Antibody substitutions against a Lacticaseibacillus oxidase family protein

The target is a pyridoxamine 5'-phosphate oxidase family protein from Lacticaseibacillus.

Target sequence: MSVEETYNQLMTTAEMIALATETTAGHTPSVRFVFFLHATDQPNKIYFGTAGTAEKVAELTANPTVSFETAPVNFQTVRVTGAHVTRVSDRSAFFAAMDAKYPSFSRFTPEYRAGMAVYAATFDEAQVGEDTLSF

Starting antibody Fv, numbered sequentially along each chain: VH: QVQLQQSGTELMRPGASVKISCKAFGYRSDYVTINWMKQRPGQGLDWIGYINLYFGRVTNNRKFKGKATLTVDRSSSTAYMELSSLTSEDSAVYYCARIRPTHRSISYWGQGTLVTVSA VL: DIVLTQSPTYLAVSLGQRATISCRASESLTEEEENLLHWYQQKPGQPPKLLIYRASNLNSGIPARFSGSGSRTDFTLTINPVETDDVATYYCQQTRKTPYTFGSGTKLEIK

Folding the sequences together gives this model.
């Protein structure tokens, strides 16, 4: 498979990313797994949800630069450094796409979803093994 | 960093066509989008359109519909712009440039290609 | 199409003073809380050089005496203090909607 085909396969197959952010206090690196969706019409864009608490929203507002690596699929990952996040105001499309892709996501109550913030992340480059793709 | 190199100066007659190139160097440039701009002497800039090197998909400014045709050669990471039915109004410097997605800005510019149309 | 109106067209400033350039858009340049207005410097015979992206972010390698501010439709580029190297034409440019458009430019001169 071409590098582009491998990239698209990994971005579709992996369910989660390890998302690295910077805290507002002390500027400490922080990392956690989140579910994500690869944008169908933009190869350099993903969507993810996180807790919509004032602290988490403020964290990403203060520093919208994040990095991530996909959970491994057959020991292969996609790594992105320096993605730019923006908040998604119309979350309904994200929830619908998550429900369609992940049967377990449908178990989250309306109350849980109401508390979720949804972000888009765009990036300039992606590392796939030893290759770097530019967008 | 991805760099853009444009073809050299073109001296043309009215009614002719010219094709100028913009080659991308650097990392794999597979998904890069190339924008084209026109600048007449002492004037501002007009955006002509963009093309994606991987998909070949074009978005044109309708102001240049029928004047400028954007194509790519994916194997050489080269974008092309063809200007048809040249007139003196087409005399300008033409730039290719790429958007940096995280910035949403046109961040990397080629050196420019001067096209001069004279009777 | 989105029209960008720059003022002034010509600006003469003494060395060491502040220069202020305005750009007004015919419709909002905000998308997802991002202001998609960028500032460029252009010297004769050279391509434009990106100074400020997304209204207020200083591009790598650009001196801190350049700054940008504003939101939605009203934007400002500030150069403080002005130096001789700043003699150039300055353009605002938007990427909110195609066709992407540029302001008509502001020529900066030293008094």
């Amino acid at each position: 498979m071409s590098v582009e085909e491998t990239y698209n396969q990994l971005m579709t197959t992996a369910e989660m990313i390890a998302l690295a952010t910077e805290t507002t206090a002390g500027h400490t690196p922080s990392v956690r797994f989140v579910f994500f969706l690869h944008a169908t019409d933009q190869p350099n864009k993903i969507y993810f949800g996180t807790a919509g608490t004032a602290e988490k929203v403020a964290e990403l507002t203060a520093n919208p630069t994040v990095s991530f690596e996909t959970a491994p699929v057959n020991f292969q990952t996609v790594r992105v450094t320096g993605a730019h996040v923006t908040r998604v105001s119309d979350r309904s499309a994200f929830f619908a796409a998550m429900d369609a892709k992940y049967p377990s996501f449908s178990r989250f109550t309306p109350e849980y979803r109401a508390g979720m913030a949804v972000y888009a992340a765009t990036f300039d480059e992606a590392q796939v093994g030893e290759d770097t793709l530019s967008f | 960093q991805v760099q853009l190199q444009q073809s050299g100066t073109e001296l043309m007659r009215p009614g002719a066509s010219v094709k100028i190139s913009c080659k991308a160097f650097g990392y794999r440039s597979d998904y890069v989008t190339i924008n084209w701009m026109k600048q007449r002497p002492g004037q501002g800039l007009d955006w002509i359109g963009y093309i994606n090197l991987y998909f070949g998909r074009v978005t044109n400014n309708r102001k240049f519909k029928g004047k400028a045709t954007l194509t790519v050669d994916r194997s050489s990471s080269t974008a092309y712009m063809e200007l048809s039915s040249l007139t003196s109004e087409d005399s300008a410097v033409y730039y290719c440039a790429r958007i940096r997605p995280t910035h949403r800005s046109i961040s990397y510019w080629g050196q420019g290609t001067l096209v001069t149309v004279s009777a | 199409d989105i029209v960008l109106t720059q003022s002034p067209t010509y600006l003469a400033v003494s060395l060491g003073q502040r220069a202020t350039i305005s750009c007004r858009a015919s419709e909002s340049l905000t998308e997802e809380e991002e202001n998609l207005l960028h500032w460029y410097q252009q010297k004769p015979g050279q391509p434009p050089k990106l100074l400020i992206y997304r209204a207020s972010n200083l591009n790598s390698g650009i001196p801190a005496r350049f700054s940008g501010s504003g939101s939605r439709t009203d934007f400002t580029l500030t150069i403080n203090p002005v130096e001789t190297d700043d003699v150039a034409t300055y353009y605002c440019q938007q990427t909110r909607k195609t066709p992407y458009t540029f302001g008509s430019g502001t020529k900066l001169e030293i008094k």

All structures and outcomes here come from computer predictions, not measurements.

Is it correct to say that heavy-chain Y54W with light-chain E32Y improves predicted binding over the starting design, the first incumbent? No, it does far worse. Heavy-chain Tyr54, in CDR-H2, rests against the target's Glu4, while light-chain Glu32, in CDR-L1, only grazes the target's Thr86 and Arg87. With larger aromatic side chains at both positions, the antibody has no reliable placement, so the contacts cannot show which substitution is responsible.

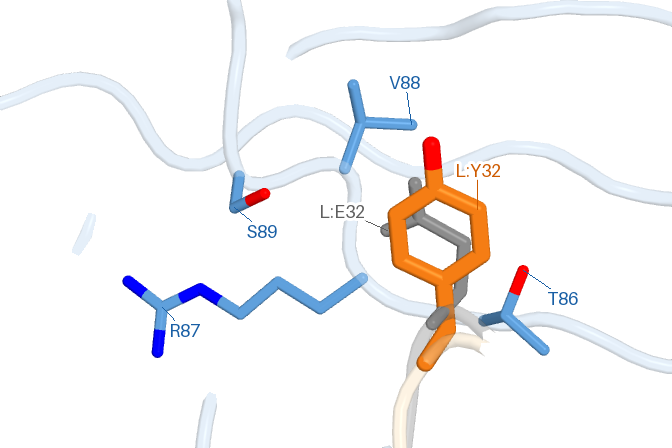
Light-chain E32Y near the target's Thr86, Arg87 and Ser89, with the old side chain gray, the new one orange and target residues blue. Here and below, any dashes link polar atoms that lie close in one sampled model; some don't hold up in repeat predictions, and the text doesn't count them.

Is the candidate with heavy-chain R28V and light-chain E32Q predicted to bind worse than the incumbent? Yes, far worse. Heavy-chain Arg28, in CDR-H1, forms a salt bridge with the target's Glu4, lies against its Val3 and Leu133, and hydrogen-bonds through the backbone to its Ser134. The candidate finds no dependable binding position. Valine has neither arginine's reach nor its charge, a plausible cause, though the charge removed from light-chain Glu32 could also matter.

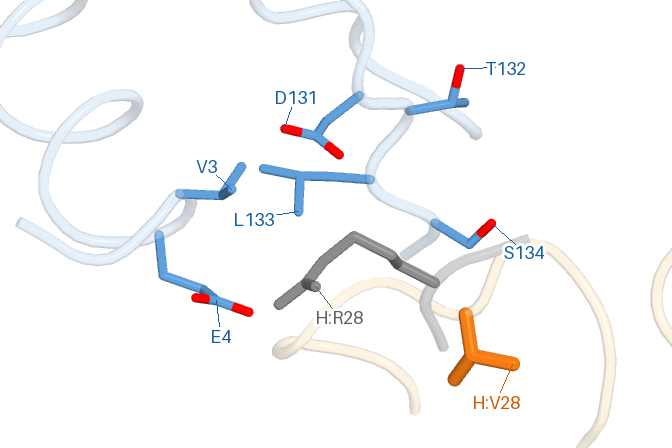
Heavy-chain R28V, laid onto the earlier design's pose, near the target's Val3, Glu4, Leu133 and Ser134.

Compare the candidate carrying heavy-chain R100W and T102I with the incumbent: which is expected to bind more tightly? The incumbent, by a wide margin. Both CDR-H3 residues hold the target's Asp124, Arg100 by a salt bridge and Thr102 by side-chain and backbone hydrogen bonds. Heavy-chain Thr102 also touches the target's His84 and Phe123. The candidate's placement is uncertain, perhaps because two hydrophobic side chains leave that carboxylate poorly partnered.

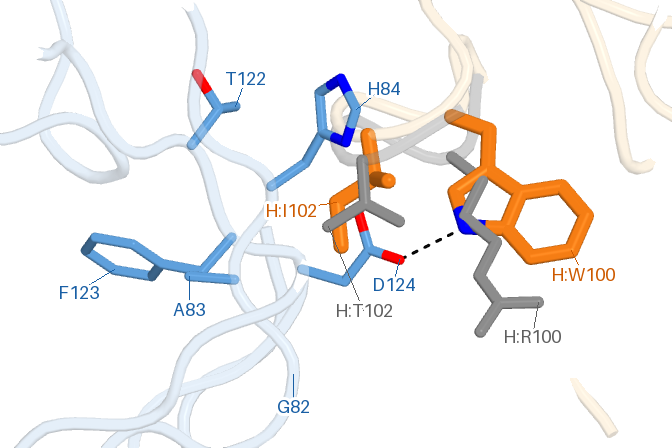
Heavy-chain R100W and T102I beside the target's His84, Phe123 and Asp124.

Would it be correct to expect heavy-chain F55I with light-chain E34M to outperform the incumbent? No, predicted binding is much weaker. In CDR-H2, Phe55 sits against the target's Pro43, whereas isoleucine makes no lasting contact. In CDR-L1, methionine keeps Glu34's contact with the target's Thr86 but loses its hydrogen bond to the target's His84. Heavy-chain Tyr31 also loses its backbone bond to the target's Ser134. Any of these losses could contribute.

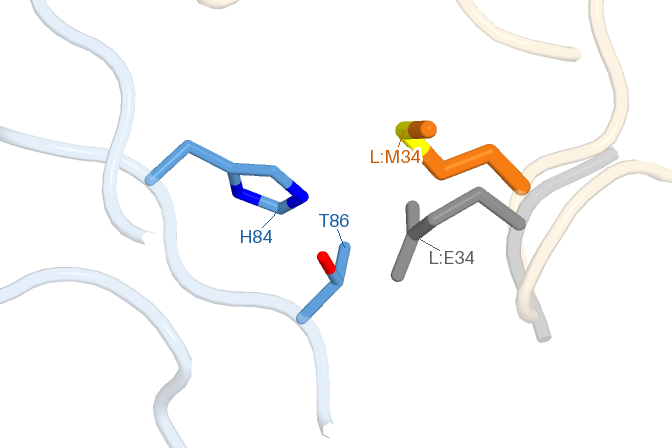
Light-chain E34M beside the target's His84 and Thr86.

Does the candidate with heavy-chain T102L and light-chain E32Y have worse predicted binding than the incumbent? Yes, much worse, and no convincing complex emerges. Leucine lacks the hydroxyl that heavy-chain Thr102 offers the target's Asp124, and it needs more room. However, the light-chain tyrosine also appears in an earlier poorly placed candidate, so leucine cannot be singled out.

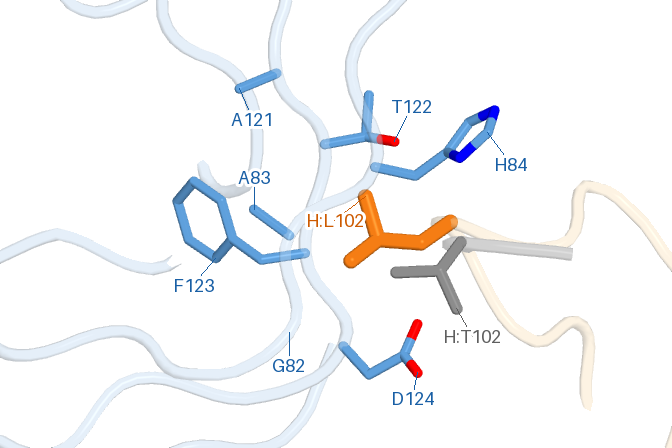
Heavy-chain T102L, laid onto the earlier design's pose, near the target's His84, Phe123 and Asp124.

Between the candidate with heavy-chain D30S and Y31F and the incumbent, which has the tighter predicted binding? The candidate, which becomes the incumbent with both CDR-H1 substitutions carried forward. Heavy-chain Asp30 places a negative charge beside the target's Glu4, and serine replaces that likely repulsion with a hydrogen bond. Heavy-chain Phe31 keeps tyrosine's contacts with the target's Glu4, Pro43 and Phe135 and adds its Tyr7, although the backbone bond to the target's Ser134 is absent here.

Elsewhere, heavy-chain Phe55 now reaches the target's Asp41, and heavy-chain Pro101 its Asn44. Relief of the charge clash is an attractive explanation, but the two substitutions are not tested separately.

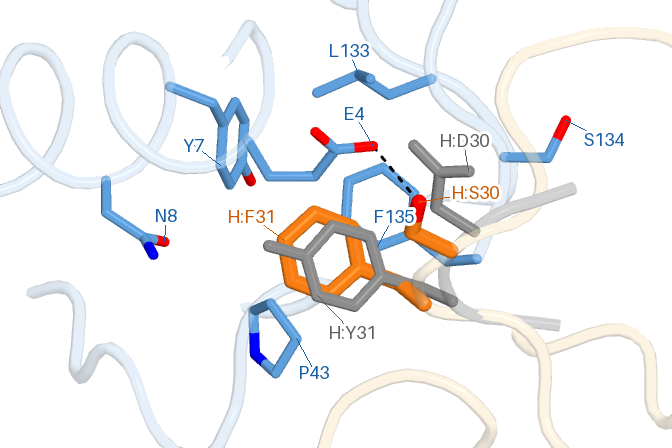
Heavy-chain D30S and Y31F among the target's Glu4, Tyr7, Pro43 and Phe135.

Is it correct to say that heavy-chain Y27D with T102I beats this incumbent in predicted binding? No, it underperforms. In CDR-H1, Tyr27 leans on the target's Glu125 and Thr132, while the shorter aspartate merely brushes the target's Thr132 and Ser134. Heavy-chain Ile102 preserves threonine's packing and its backbone bond to the target's Asp124, but not the side-chain hydrogen bond. Isoleucine can therefore fit here, and the decline may reflect the missing hydroxyl, the missing ring or both.

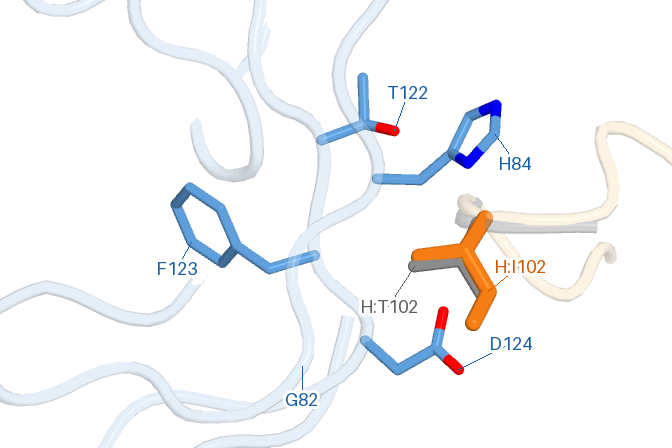
Heavy-chain T102I beside the target's His84, Phe123 and Asp124.

Is the candidate with heavy-chain R57I and R98T expected to bind worse than the incumbent? Yes, by a large margin. Arg57 in CDR-H2 hydrogen-bonds to the backbone of the target's Asp41, and Arg98 in CDR-H3 to that of the target's Phe135. Neither replacement stays in contact, presumably because both are too short. Heavy-chain Tyr27 and Arg28 also lose their packing and backbone bond, respectively, at the target's Thr132.

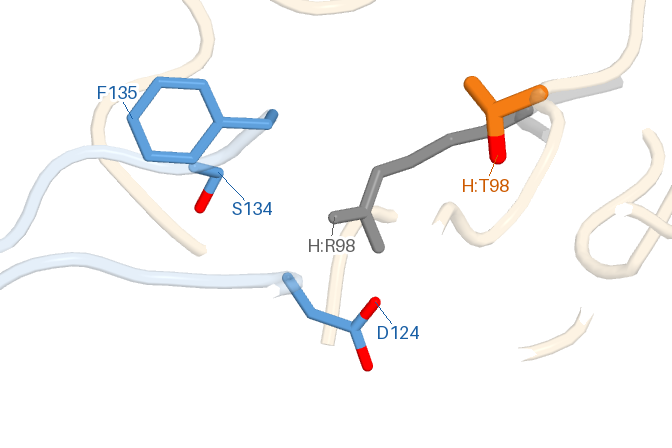
Heavy-chain R98T near the target's Asp124, Ser134 and Phe135.

Which is predicted to bind more tightly, the candidate with heavy-chain S29R and light-chain R54N or the incumbent? The incumbent, by far. Ser29 in CDR-H1 only skims the target's Ser134, while Arg54 in CDR-L2 lies against the target's His84 and hydrogen-bonds to it. The candidate cannot be placed with confidence. A bulky arginine might disturb CDR-H1, or asparagine might fall short of the histidine, but no contacts are available to decide.

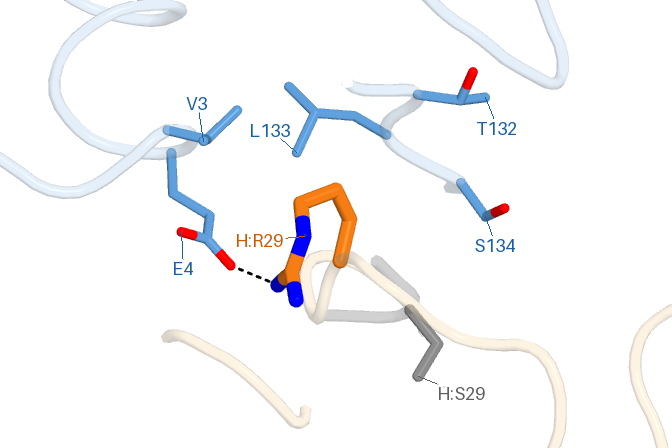
Heavy-chain S29R near the target's Glu4, Leu133 and Ser134.

Is it correct to expect heavy-chain R28D with F31L to outdo the incumbent? No, predicted binding falls sharply. Aspartate gives up heavy-chain Arg28's salt bridge to the target's Glu4, along with its packing and backbone bonds, and hardly touches the target's Thr132. Heavy-chain Leu31 gains the target's Leu133 and a backbone bond to its Ser134, but no longer reaches its Tyr7 or Pro43. Heavy-chain Tyr27 and Ser30 shift their contacts too. Reversing the charge in this acidic neighborhood is a likely contributor, though it is not isolated.

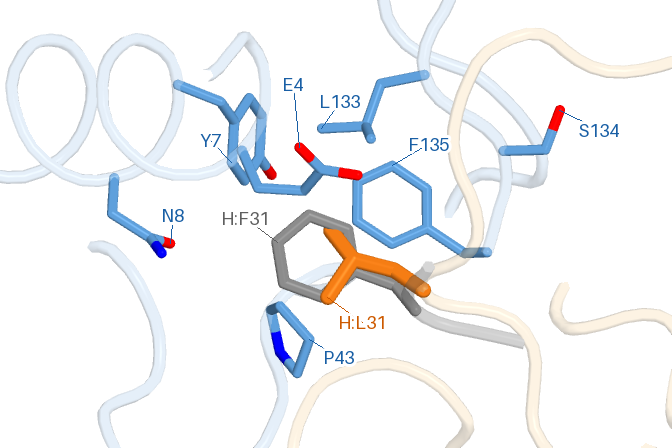
Heavy-chain F31L among the target's Glu4, Tyr7, Pro43, Leu133 and Phe135.

Does the candidate with heavy-chain R57G and P101S fare worse than the incumbent in predicted binding? Yes, far worse. Glycine removes the side chain that bonds to the backbone of the target's Asp41, and heavy-chain Phe55 loses that residue as well. In CDR-H3, Pro101 nestles against the target's Asn44, Asp124 and Phe135, whereas serine instead makes hydrogen bonds with the target's Asn44, Thr122 and Asp124. These apparently do not make up for the lost arginine, proline's packing and rigidity, or some combination of them.

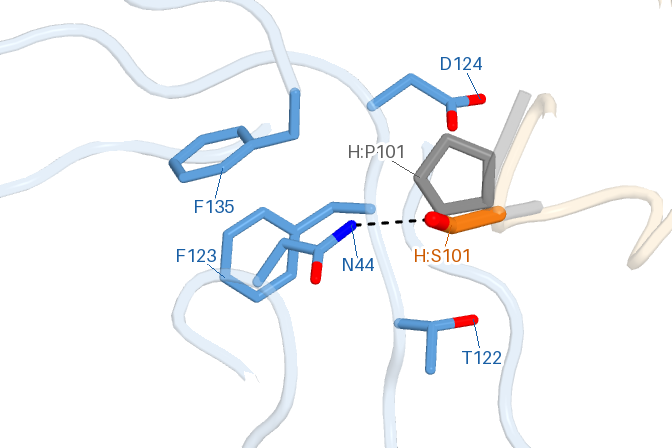
Heavy-chain P101S near the target's Asn44, Thr122, Asp124 and Phe135.

Compare the candidate carrying heavy-chain F55L and R104N with the incumbent: which has the stronger predicted binding? The candidate, so it becomes the incumbent and both substitutions are kept. Heavy-chain Leu55 retains phenylalanine's contact with the target's Asp41 but lets go of its Pro43. Position 104, in CDR-H3, has no persistent target contact as either arginine or asparagine.

The direct contacts thus do not explain the gain. Heavy-chain Pro101, however, adds a backbone hydrogen bond to the target's Thr122 and packing against its Phe123, suggesting that one or both substitutions help CDR-H3 settle.

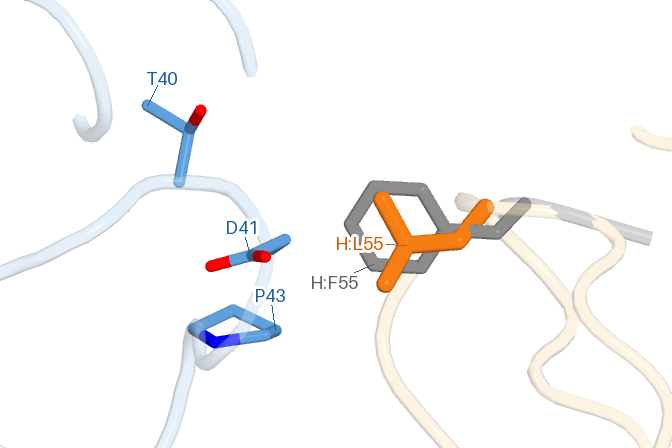
Heavy-chain F55L beside the target's Thr40, Asp41 and Pro43.

Is it correct to say that light-chain E31K with E34D improves on this incumbent's predicted binding? No, it does worse. Light-chain position 31, in CDR-L1, makes no consistent contact before or after. Light-chain Asp34 keeps the hydrogen bond to the target's His84 but, one carbon shorter than glutamate, misses the target's Thr86. Light-chain Glu32 trades a bond to the backbone of the target's Ser89 for one to its Thr86, and heavy-chain Arg28 and Val32 also lose contacts. Keeping the acid alone seems insufficient to preserve the fit in this pair.

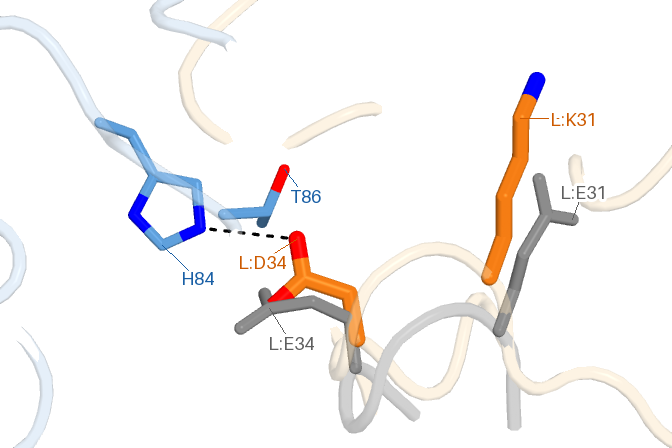
Light-chain E31K and E34D with the target's His84 and Thr86.

Is the candidate with heavy-chain Y27W and Y54R predicted to bind worse than the incumbent? Yes, it is weaker. Heavy-chain Arg54 lies against the target's Glu4 just as tyrosine does, without forming the salt bridge its charge might suggest. Heavy-chain Trp27 contacts the target's Ser134 in place of its Thr132. Next door, heavy-chain Arg28 loses its packing against the target's Val3 and Leu133 and its backbone bond to the target's Thr132, so the larger ring may be displacing CDR-H1.

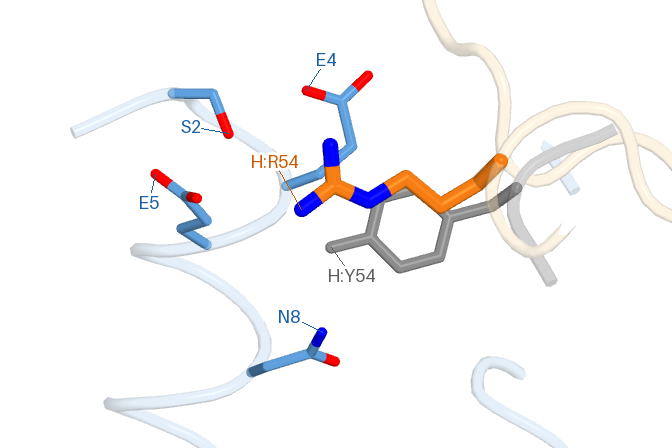
Heavy-chain Y54R near the target's Glu4, Glu5 and Asn8.

Of the candidate with heavy-chain S30K and R100Y and the incumbent, which is expected to bind more tightly? The incumbent, by a long way. Heavy-chain Lys30 still touches the target's Glu4 but loses serine's hydrogen bond and gains no salt bridge. Heavy-chain Tyr100 still touches the target's Asp124 but cannot replace arginine's charge pairing. Heavy-chain Tyr27, Arg28 and Leu55 also shed contacts. Mere proximity to these two acids appears a poor substitute for specific polar bonds.

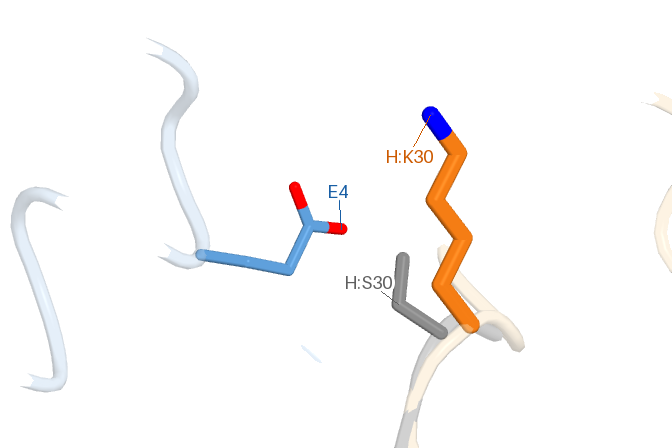
Heavy-chain S30K beside the target's Glu4.

The best design overall carries heavy-chain D30S, Y31F, F55L and R104N, with the light chain unchanged. It is predicted to bind better than the starting design, with a confidently modelled interface.

Final sequence: VH: QVQLQQSGTELMRPGASVKISCKAFGYRSSFVTINWMKQRPGQGLDWIGYINLYLGRVTNNRKFKGKATLTVDRSSSTAYMELSSLTSEDSAVYYCARIRPTHNSISYWGQGTLVTVSA VL: DIVLTQSPTYLAVSLGQRATISCRASESLTEEEENLLHWYQQKPGQPPKLLIYRASNLNSGIPARFSGSGSRTDFTLTINPVETDDVATYYCQQTRKTPYTFGSGTKLEIK

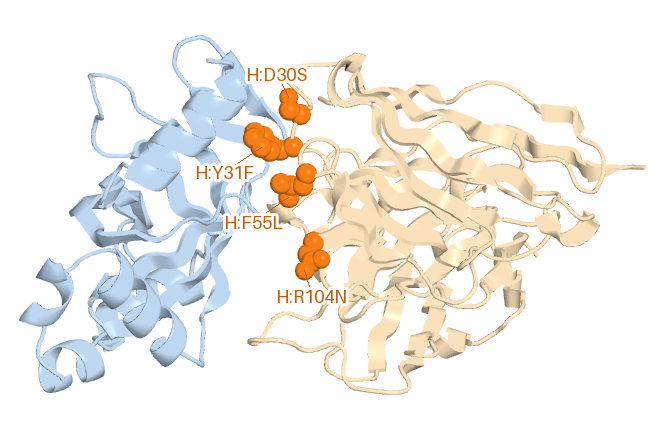
The whole final complex, with the target pale blue, the binder pale orange and side chains that differ from the start shown as orange spheres.

What does this target want from a binder? Because substitutions come in pairs, preferences at single positions remain inferences. The predictions favor a CDR-H1 that meets the target's Glu4 with an arginine at heavy-chain 28 and a small, neutral hydrogen-bonding residue at 30, while its backbone pairs with the target's Thr132 and Ser134. Heavy-chain 31 suits a phenylalanine among the target's Tyr7, Pro43, Leu133 and Phe135, with tyrosines retained at heavy-chain 27 and 54.

At the target's Asp124, the predictions favor a positive charge at heavy-chain 100, proline at 101 and threonine's hydroxyl at 102. Long arginines at heavy-chain 57 and 98 reach the backbone of the target's Asp41 and Phe135, and leucine suffices at heavy-chain 55. Light-chain Glu34 and Arg54 supply hydrogen bonds to the target's His84, and light-chain Glu32 to its Ser89.

The predictions disfavor acidic side chains facing the target's Glu4, shorter replacements for the contacting arginines, and hydrophobic residues in place of the polar partners of the target's Asp124 and His84. Adding bulk or positive charge near an acid brings no predicted gain in the combinations tried.